Interviewer: The target is a NIPSNAP family protein from Micromonosporaceae: MITCVVHYVIDPGRTEAFERFARAWMRLVNKHGGIHHGYFLPAEGASDRAEALFSFESLAAYERYRARFGTDPEFIAADRIRDESGCVLRYDRTFMRPLLPDS

The starting binder is a nanobody: QVQLVESVGGLVQPGDSLRLSCAASGPISMFDALAWFRQVPGKEREFVSHIRSNGKTNYADSVEGRFTISRDSAKRTVYLQMNTLAPEDTAAYYCAASYSFSGGALAEEYVNSWGQGTLVTVSS

A model of the two together, with the target as the first chain:
Amino acid sequence: MITCVVHYVIDPGRTEAFERFARAWMRLVNKHGGIHHGYFLPAEGASDRAEALFSFESLAAYERYRARFGTDPEFIAADRIRDESGCVLRYDRTFMRPLLPDS
Amino acid sequence: QVQLVESVGGLVQPGDSLRLSCAASGPISMFDALAWFRQVPGKEREFVSHIRSNGKTNYADSVEGRFTISRDSAKRTVYLQMNTLAPEDTAAYYCAASYSFSGGALAEEYVNSWGQGTLVTVSS
């Protein structure tokens, strides 16, 4: 299992658009073989930082998910929310090995 | 730790076309941007073009309209089609990959993997 951690710098004036993007993206990750652990939005501290975490069984499973981005209408629509609104100023991703508590 | 290897460049004449390819040792669909940079000897390496995971492209002003970036995820390869080459396009060309996005040209400090570089010479 591998977890993708996404570090966002967002526009605090466009949080409604960011939330629409995030809700769409969570559904798409879950639909395409991933487990989305949620988006974490500013509450206390910096007003322009957000985090998202989601996992796939393997890098191969992650690759299959990513291969849909340029052609799948739902991914294209979600990308348009982000790109046209300008709600995300920058992001970077790190792939991590999860160490999760026992359920 | 995806390794990137550029195709052999070459010596061409002004007005010629040349296509560079960059083979990856692993999946390229994981990156947010795949890019080409170039470096004229004695100068700073400069951005040429990138393609984002959603297929959107961006070009340096000096190459826009002449160069086209593309990718083939099944072949794990990124391409640079260079048309209407001029002597000022003479440089070492580098393939690059990044897990980062910003609105605009990809900054060098956000590149996670570099190719070894390949020389393209356009005779004067």
């Amino acid at each position: 299992m591998i977890t993708c951690v996404v570090h966002y710098v967002i526009d605090p004036g466009r949080t409604e658009a960011f939330e629409r993007f995030a809700r769409a993206w969570m559904r798409l990750v879950n639909k395409h073989g991933g487990i989305h652990h949620g988006y974490f939005l500013p509450a206390e501290g910096a007003s322009d930082r957000a985090e998202a975490l989601f996992s796939f069984e393997s890098l191969a499973a992650y690759e299959r998910y990513r291969a849909r981005f340029g052609t799948d209408p739902e991914f294209i629509a979600a990308d348009r929310i982000r790109d046209e609104s300008g709600c995300v100023l920058r992001y970077d991703r790190t792939f991590m090995r999860p160490l999760l508590p026992d359920s | 730790q995806v390794q990137l290897v550029e195709s052999v460049g070459g010596l061409v004449q002004p007005g010629d076309s040349l296509r560079l390819s960059c083979a990856a040792s692993g999946p390229i669909s994981m990156f947010d941007a795949l890019a080409w940079f170039r470096q004229v000897p004695g100068k700073e390496r400069e951005f040429v073009s990138h393609i984002r995971s959603n297929g959107k492209t961006n070009y340096a002003d000096s190459v826009e309209g002449r160069f086209t970036i593309s990718r083939d995820s099944a072949k794990r390869t990124v391409y640079l089609q260079m048309n209407t080459l001029a002597p000022e396009d003479t440089a070492a060309y580098y393939c690059a990959a990044s897990y980062s996005f910003s609105g605009g040209a990809l900054a060098e400090e956000y590149v996670n993997s570099w190719g070894q570089g390949t020389l393209v010479t356009v005779s004067s």

Where do they meet?

Designer: The site spans target helices carrying Tyr62, Glu63, Arg66, Phe69, Asp79, Arg82 and Asp83, and strands carrying Leu89 through Arg93 and Phe95. The nanobody's CDR1 touches both regions, CDR2 faces the helices, and CDR3 pairs with a strand. Numbering is sequential along each chain, rather than by an antibody scheme. All structures and outcomes here are computed, and none is measured.

Interviewer: What happens in the first trial, P27T/S100R/F101Y/S102K?

Designer: The modelled interaction gets weaker, and the binder has no reliable placement. Originally, its Pro27 rests against target Glu63, Ser100 against Asp92, and Phe101 against Tyr91. New positive charges near target Arg90 may be unwelcome, but no replacement can be singled out. The starting design remains the running best.

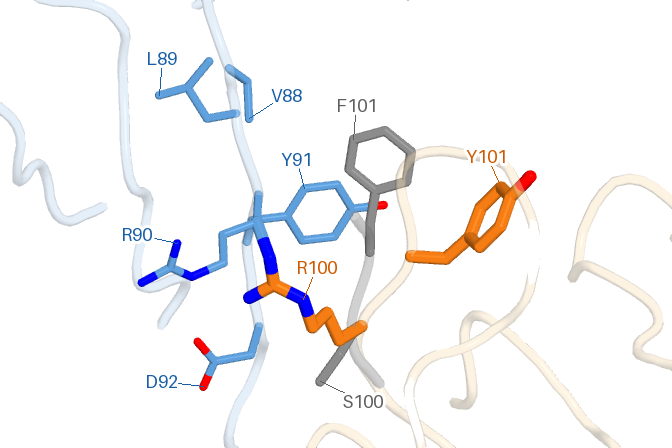
F101Y and S100R near target Val88 through Asp92, with old side chains gray, new ones orange and target residues blue. Throughout, dashed lines are the polar contacts of just the one model drawn; the description keeps to bonds found in a majority of the models.

Interviewer: And S53Y, in CDR2?

Designer: It is predicted to boost binding. The serine hydrogen-bonds to target Arg66, whereas tyrosine lies against Phe69 and Asp79 and hydrogen-bonds to Asp79 and Arg82. A ring with a polar tip seems well suited to this mixed surface. It is carried forward.

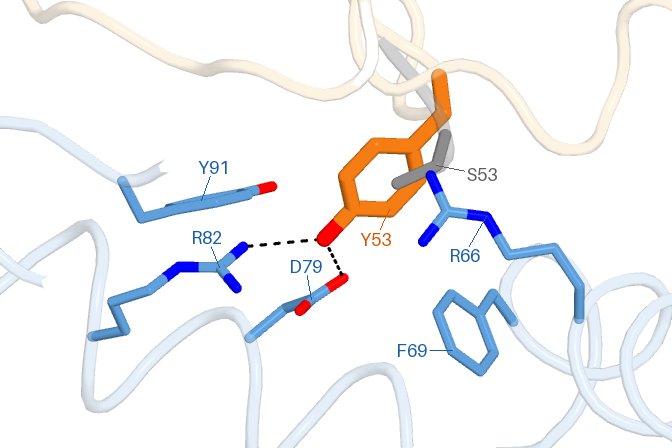
S53Y with target Arg66, Phe69, Asp79, Arg82 and Tyr91.

Interviewer: What about M30I in CDR1?

Designer: That is a predicted gain, and it joins the running best. Isoleucine retains methionine's contact with target Tyr62 and Glu63, but loses Phe95 and a backbone hydrogen bond to Arg93. The contacts don't explain the gain; perhaps the branched side chain steadies the loop.

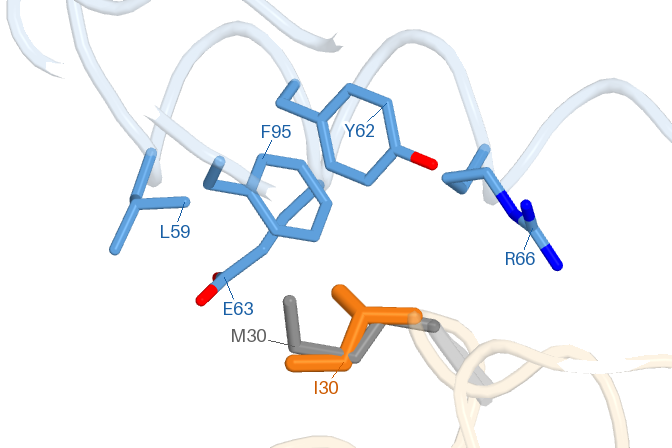
M30I with target Leu59, Tyr62, Glu63, Arg66 and Phe95.

Interviewer: How does S100T fare in CDR3?

Designer: It underperforms in silico, so serine stays. Threonine touches target Arg90 as well as Asp92, and binder Phe101 gains contact with Val88 and Arg90. However, binder Tyr110 loses its hydrogen bond to Arg90, which may outweigh the extra packing.

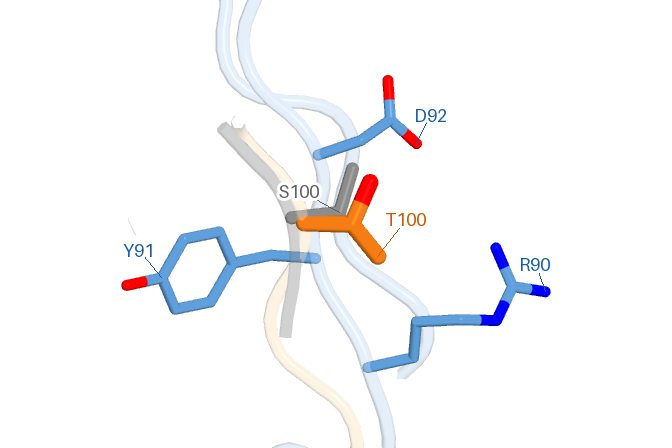
S100T beside target Arg90, Tyr91 and Asp92.

Interviewer: Next is S29I/F31S/D32Q/R52K.

Designer: The predicted loss is large, with no dependable binding arrangement. In the running best, binder Ser29 and Phe31 hydrogen-bond through their backbones to target Arg66, Asp32 forms salt bridges with Arg66 and Arg93, and Arg52 pairs with Asp83. Removing Asp32's charge is a plausible cause, though this trial cannot isolate it.

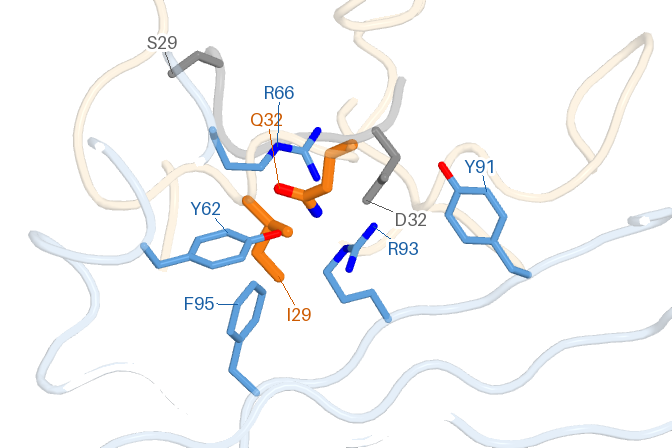
D32Q and S29I, laid onto the earlier design's pose, with target Tyr62, Arg66, Tyr91, Arg93 and Phe95.

Interviewer: What does Y99M do in CDR3?

Designer: It is expected to hurt, so tyrosine stays. Methionine preserves the backbone pairing with target Arg93 and the packing against Arg93 and Phe95. Elsewhere, binder Ile30 gains a backbone hydrogen bond to Arg93, but Asp32 loses its salt bridge to Arg66 and Asn54 its hydrogen bond to Asp83. The flat ring may hold the binder in better alignment.

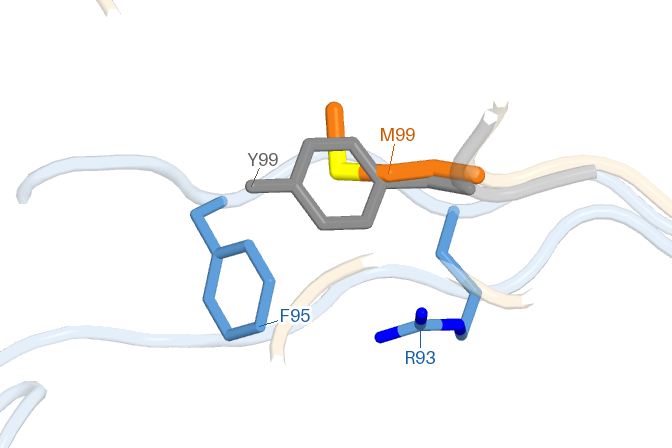
Y99M with target Arg93 and Phe95.

Interviewer: And R52F in CDR2?

Designer: The modelled interaction gets stronger, making this the running best. The binder's arginine forms a salt bridge with target Asp83 but sits close to the like-charged Arg82. Phenylalanine instead nestles against Arg82 and Tyr91. Relief from repulsion and new packing probably repay the lost salt bridge.

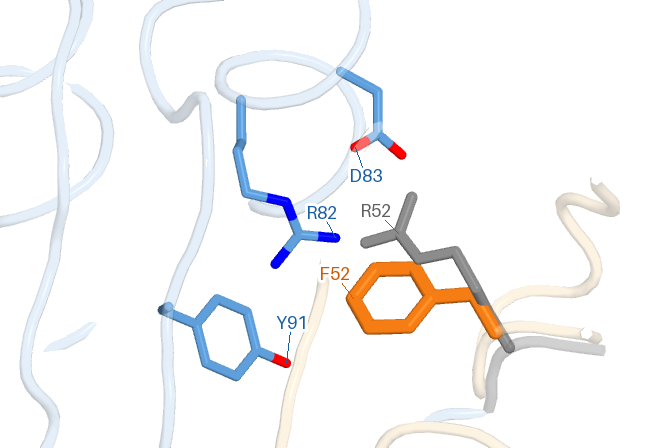
R52F with target Arg82, Asp83 and Tyr91.

Interviewer: What comes of Y53L?

Designer: A large predicted loss, so tyrosine is retained. Leucine touches target Arg66 and Phe69 but cannot supply the hydrogen bonds to Asp79 and Arg82. Binder Phe52 also loses contact with Arg82 and Tyr91, although Phe101 gains Val88. Hydrophobic bulk alone appears insufficient here.

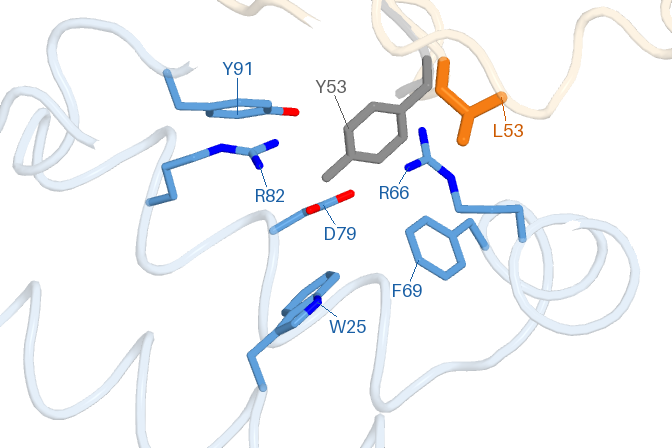
Y53L with target Trp25, Arg66, Phe69, Asp79, Arg82 and Tyr91.

Interviewer: How about I30M/D32E/Y53W/G103R?

Designer: It underperforms badly in silico and is set aside. Binder Met30 and Glu32 keep their predecessors' contacts. Trp53 still lies against target Phe69 and Asp79, but loses tyrosine's hydrogen bonds. Binder Arg103 hydrogen-bonds to the backbone of target Asp83 and Val88, yet approaches the positive Arg82. The missing bonds or that repulsion could contribute, but their effects cannot be separated.

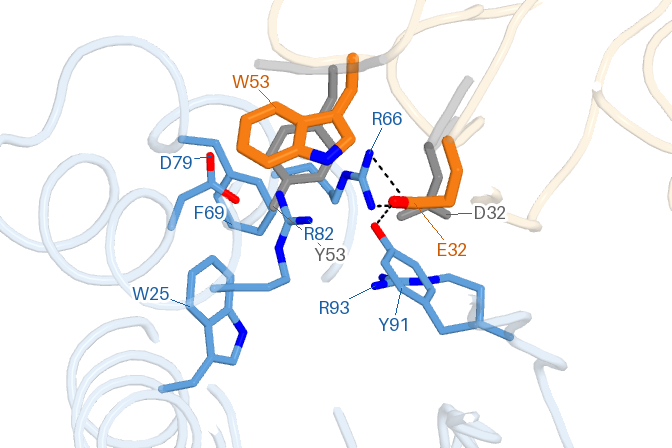
Y53W and D32E with target Trp25, Arg66, Phe69, Asp79, Arg82, Tyr91 and Arg93.

Interviewer: And S29D/S100T/G103R/Y110D?

Designer: This combination is predicted to boost binding and becomes the running best. Binder Asp110 trades tyrosine's contact with target Asp92 for a salt bridge to Arg90. Where glycine only grazes target Leu89, Arg103 now lies against it and pairs with its backbone. Binder Asp29 keeps the backbone bond to Arg66, while Thr100 makes little contact. S100T is a predicted loss alone, so context may matter, and no single replacement earns the credit.

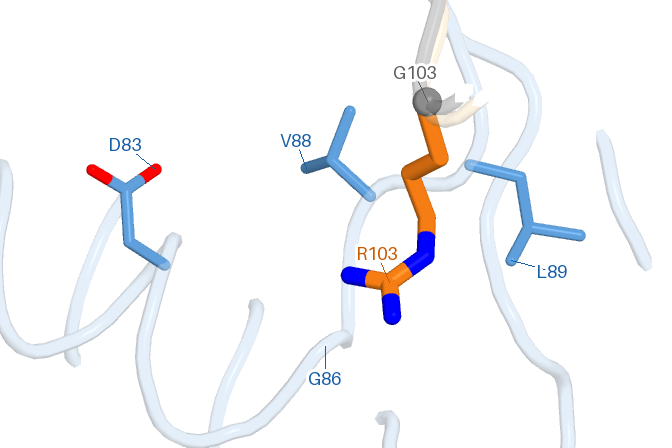
G103R with target Asp83, Gly86, Val88 and Leu89.

Interviewer: What does the reversal D29S show?

Designer: Predicted binding is essentially unchanged, and aspartate stays. Either residue hydrogen-bonds to target Arg66 through its backbone, which suggests that this side chain contributes little to the preceding gain.

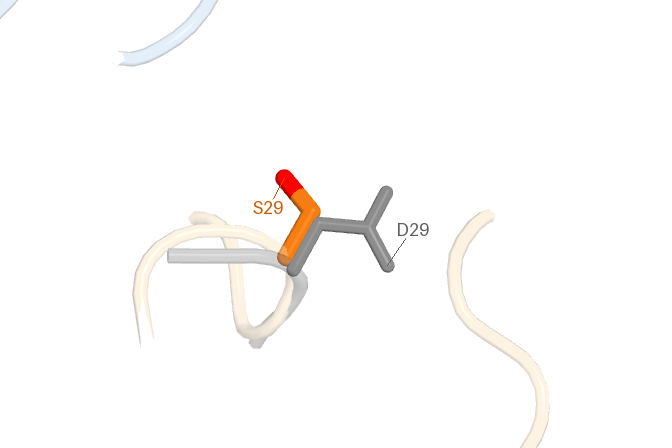
D29S, with no target residue close enough to be drawn.

Interviewer: What about S102D in CDR3?

Designer: It comes out about level in silico, so serine remains. Serine only brushes target Leu89 and Arg90, while aspartate contacts Arg90 and forms a salt bridge. Binder Asp110 already pairs with that arginine, so another acid may add little.

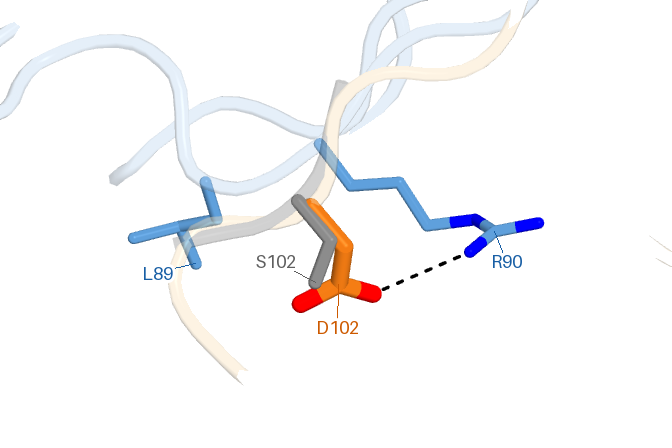
S102D beside target Leu89 and Arg90.

Interviewer: And T100V?

Designer: The modelled interaction holds steady, and threonine is kept. Valine rests against target Asp92, which threonine scarcely reaches, and binder Arg103 gains a hydrogen bond to the Val88 backbone. The threonine hydroxyl seems dispensable here.

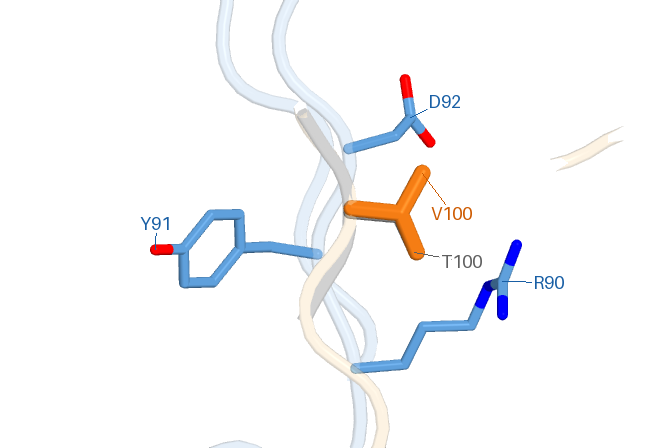
T100V beside target Arg90, Tyr91 and Asp92.

Interviewer: What follows from D32N in CDR1?

Designer: It is predicted to diminish binding sharply and is dropped. Asparagine hydrogen-bonds to target Arg66, Tyr91 and Arg93, but aspartate's salt bridges are gone. Binder Phe52 also loses its packing, while new bonds from Ile30 and Lys56 apparently fail to compensate. Since the shapes are so similar, charge is the likely difference.

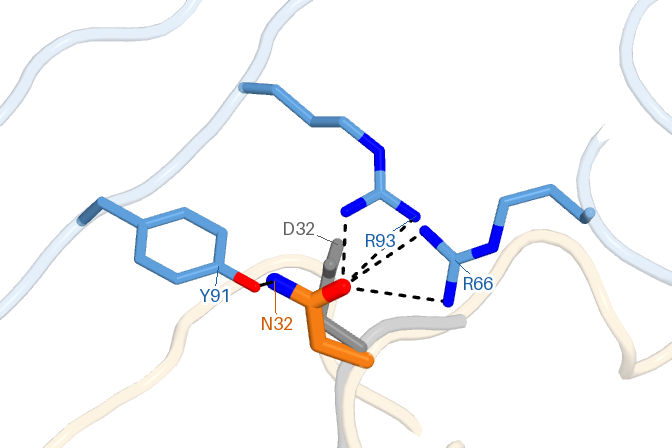
D32N with target Arg66, Tyr91 and Arg93.

Interviewer: And D32Y?

Designer: The modelled interaction gets far weaker, with no trustworthy placement, so aspartate stays. A bulky, neutral ring cannot form salt bridges with target Arg66 and Arg93, and may also crowd the space beside Tyr91.

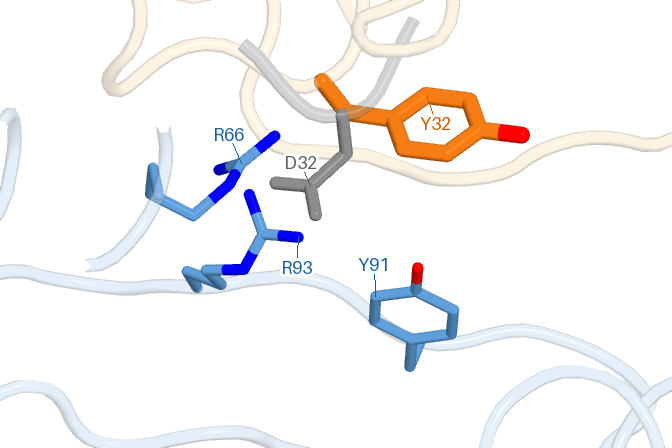
D32Y with target Arg66, Tyr91 and Arg93.

Interviewer: How does Y99D/F101V/S102P/D110P do?

Designer: This is a large predicted loss, and the binder's position becomes uncertain. The replacements remove the CDR3 rings that lie against the target's strands, along with the acid facing target Arg90. Prolines could also distort the loop, but the blame cannot be divided. None is kept.

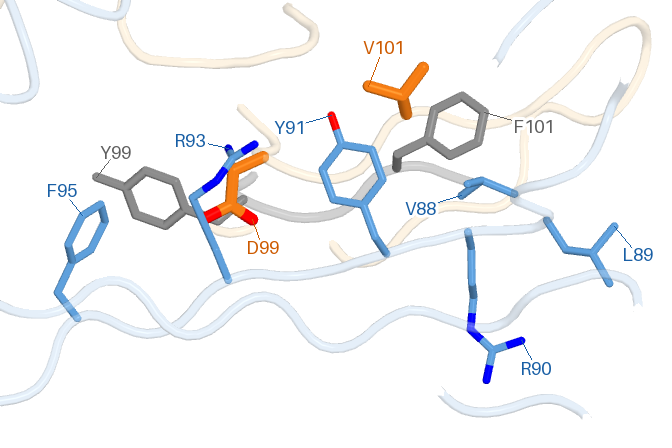
F101V and Y99D with target Val88, Leu89, Arg90, Tyr91, Arg93 and Phe95.

Interviewer: What about Y99D alone?

Designer: It is expected to hurt greatly. Aspartate keeps the backbone pairing with target Arg93 and adds a salt bridge to it, but loses contact with Phe95. Together with Y99M, this suggests that tyrosine's broad ring is worth more here than either charge or flexible hydrophobic bulk.

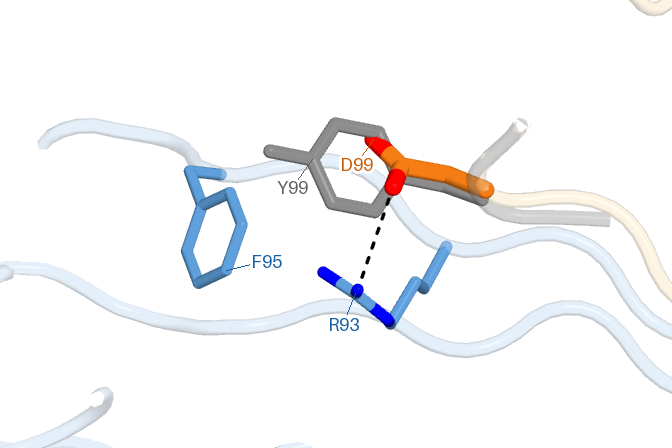
Y99D with target Arg93 and Phe95.

Interviewer: Which design is best overall?

Designer: The one carrying S29D/M30I/R52F/S53Y/S100T/G103R/Y110D, a large predicted gain over the start, with a confidently modelled interface. Its sequence is: QVQLVESVGGLVQPGDSLRLSCAASGPIDIFDALAWFRQVPGKEREFVSHIFYNGKTNYADSVEGRFTISRDSAKRTVYLQMNTLAPEDTAAYYCAASYTFSRGALAEEDVNSWGQGTLVTVSS

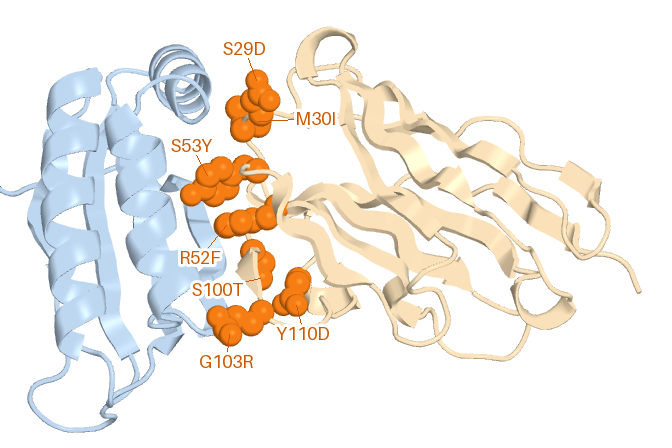
The final complex, with the target pale blue, the binder pale orange and side chains that differ from the start as orange spheres.

Interviewer: What does this target want from a binder?

Designer: The predictions favor an aspartate at binder position 32, bridging target Arg66 and Arg93 beside Tyr91, with isoleucine at 30. Against the helices, they favor phenylalanine at 52 and tyrosine at 53, whose hydroxyl reaches target Asp79 and Arg82.

Along the target's strands, they favor backbone pairing from CDR3, with Tyr99 against target Arg93 and Phe95. Binder Phe101, Arg103 and Asp110 complete that contact, though none is tested alone. Positions 29, 100 and 102 tolerate some small substitutions, with 100 apparently depending on its surroundings.

The predictions argue against neutralizing binder position 32, giving up the tyrosines at 53 and 99, or placing positive charge beside target Arg82. An extra salt bridge is not automatically a predicted gain, especially when it costs a well-placed ring.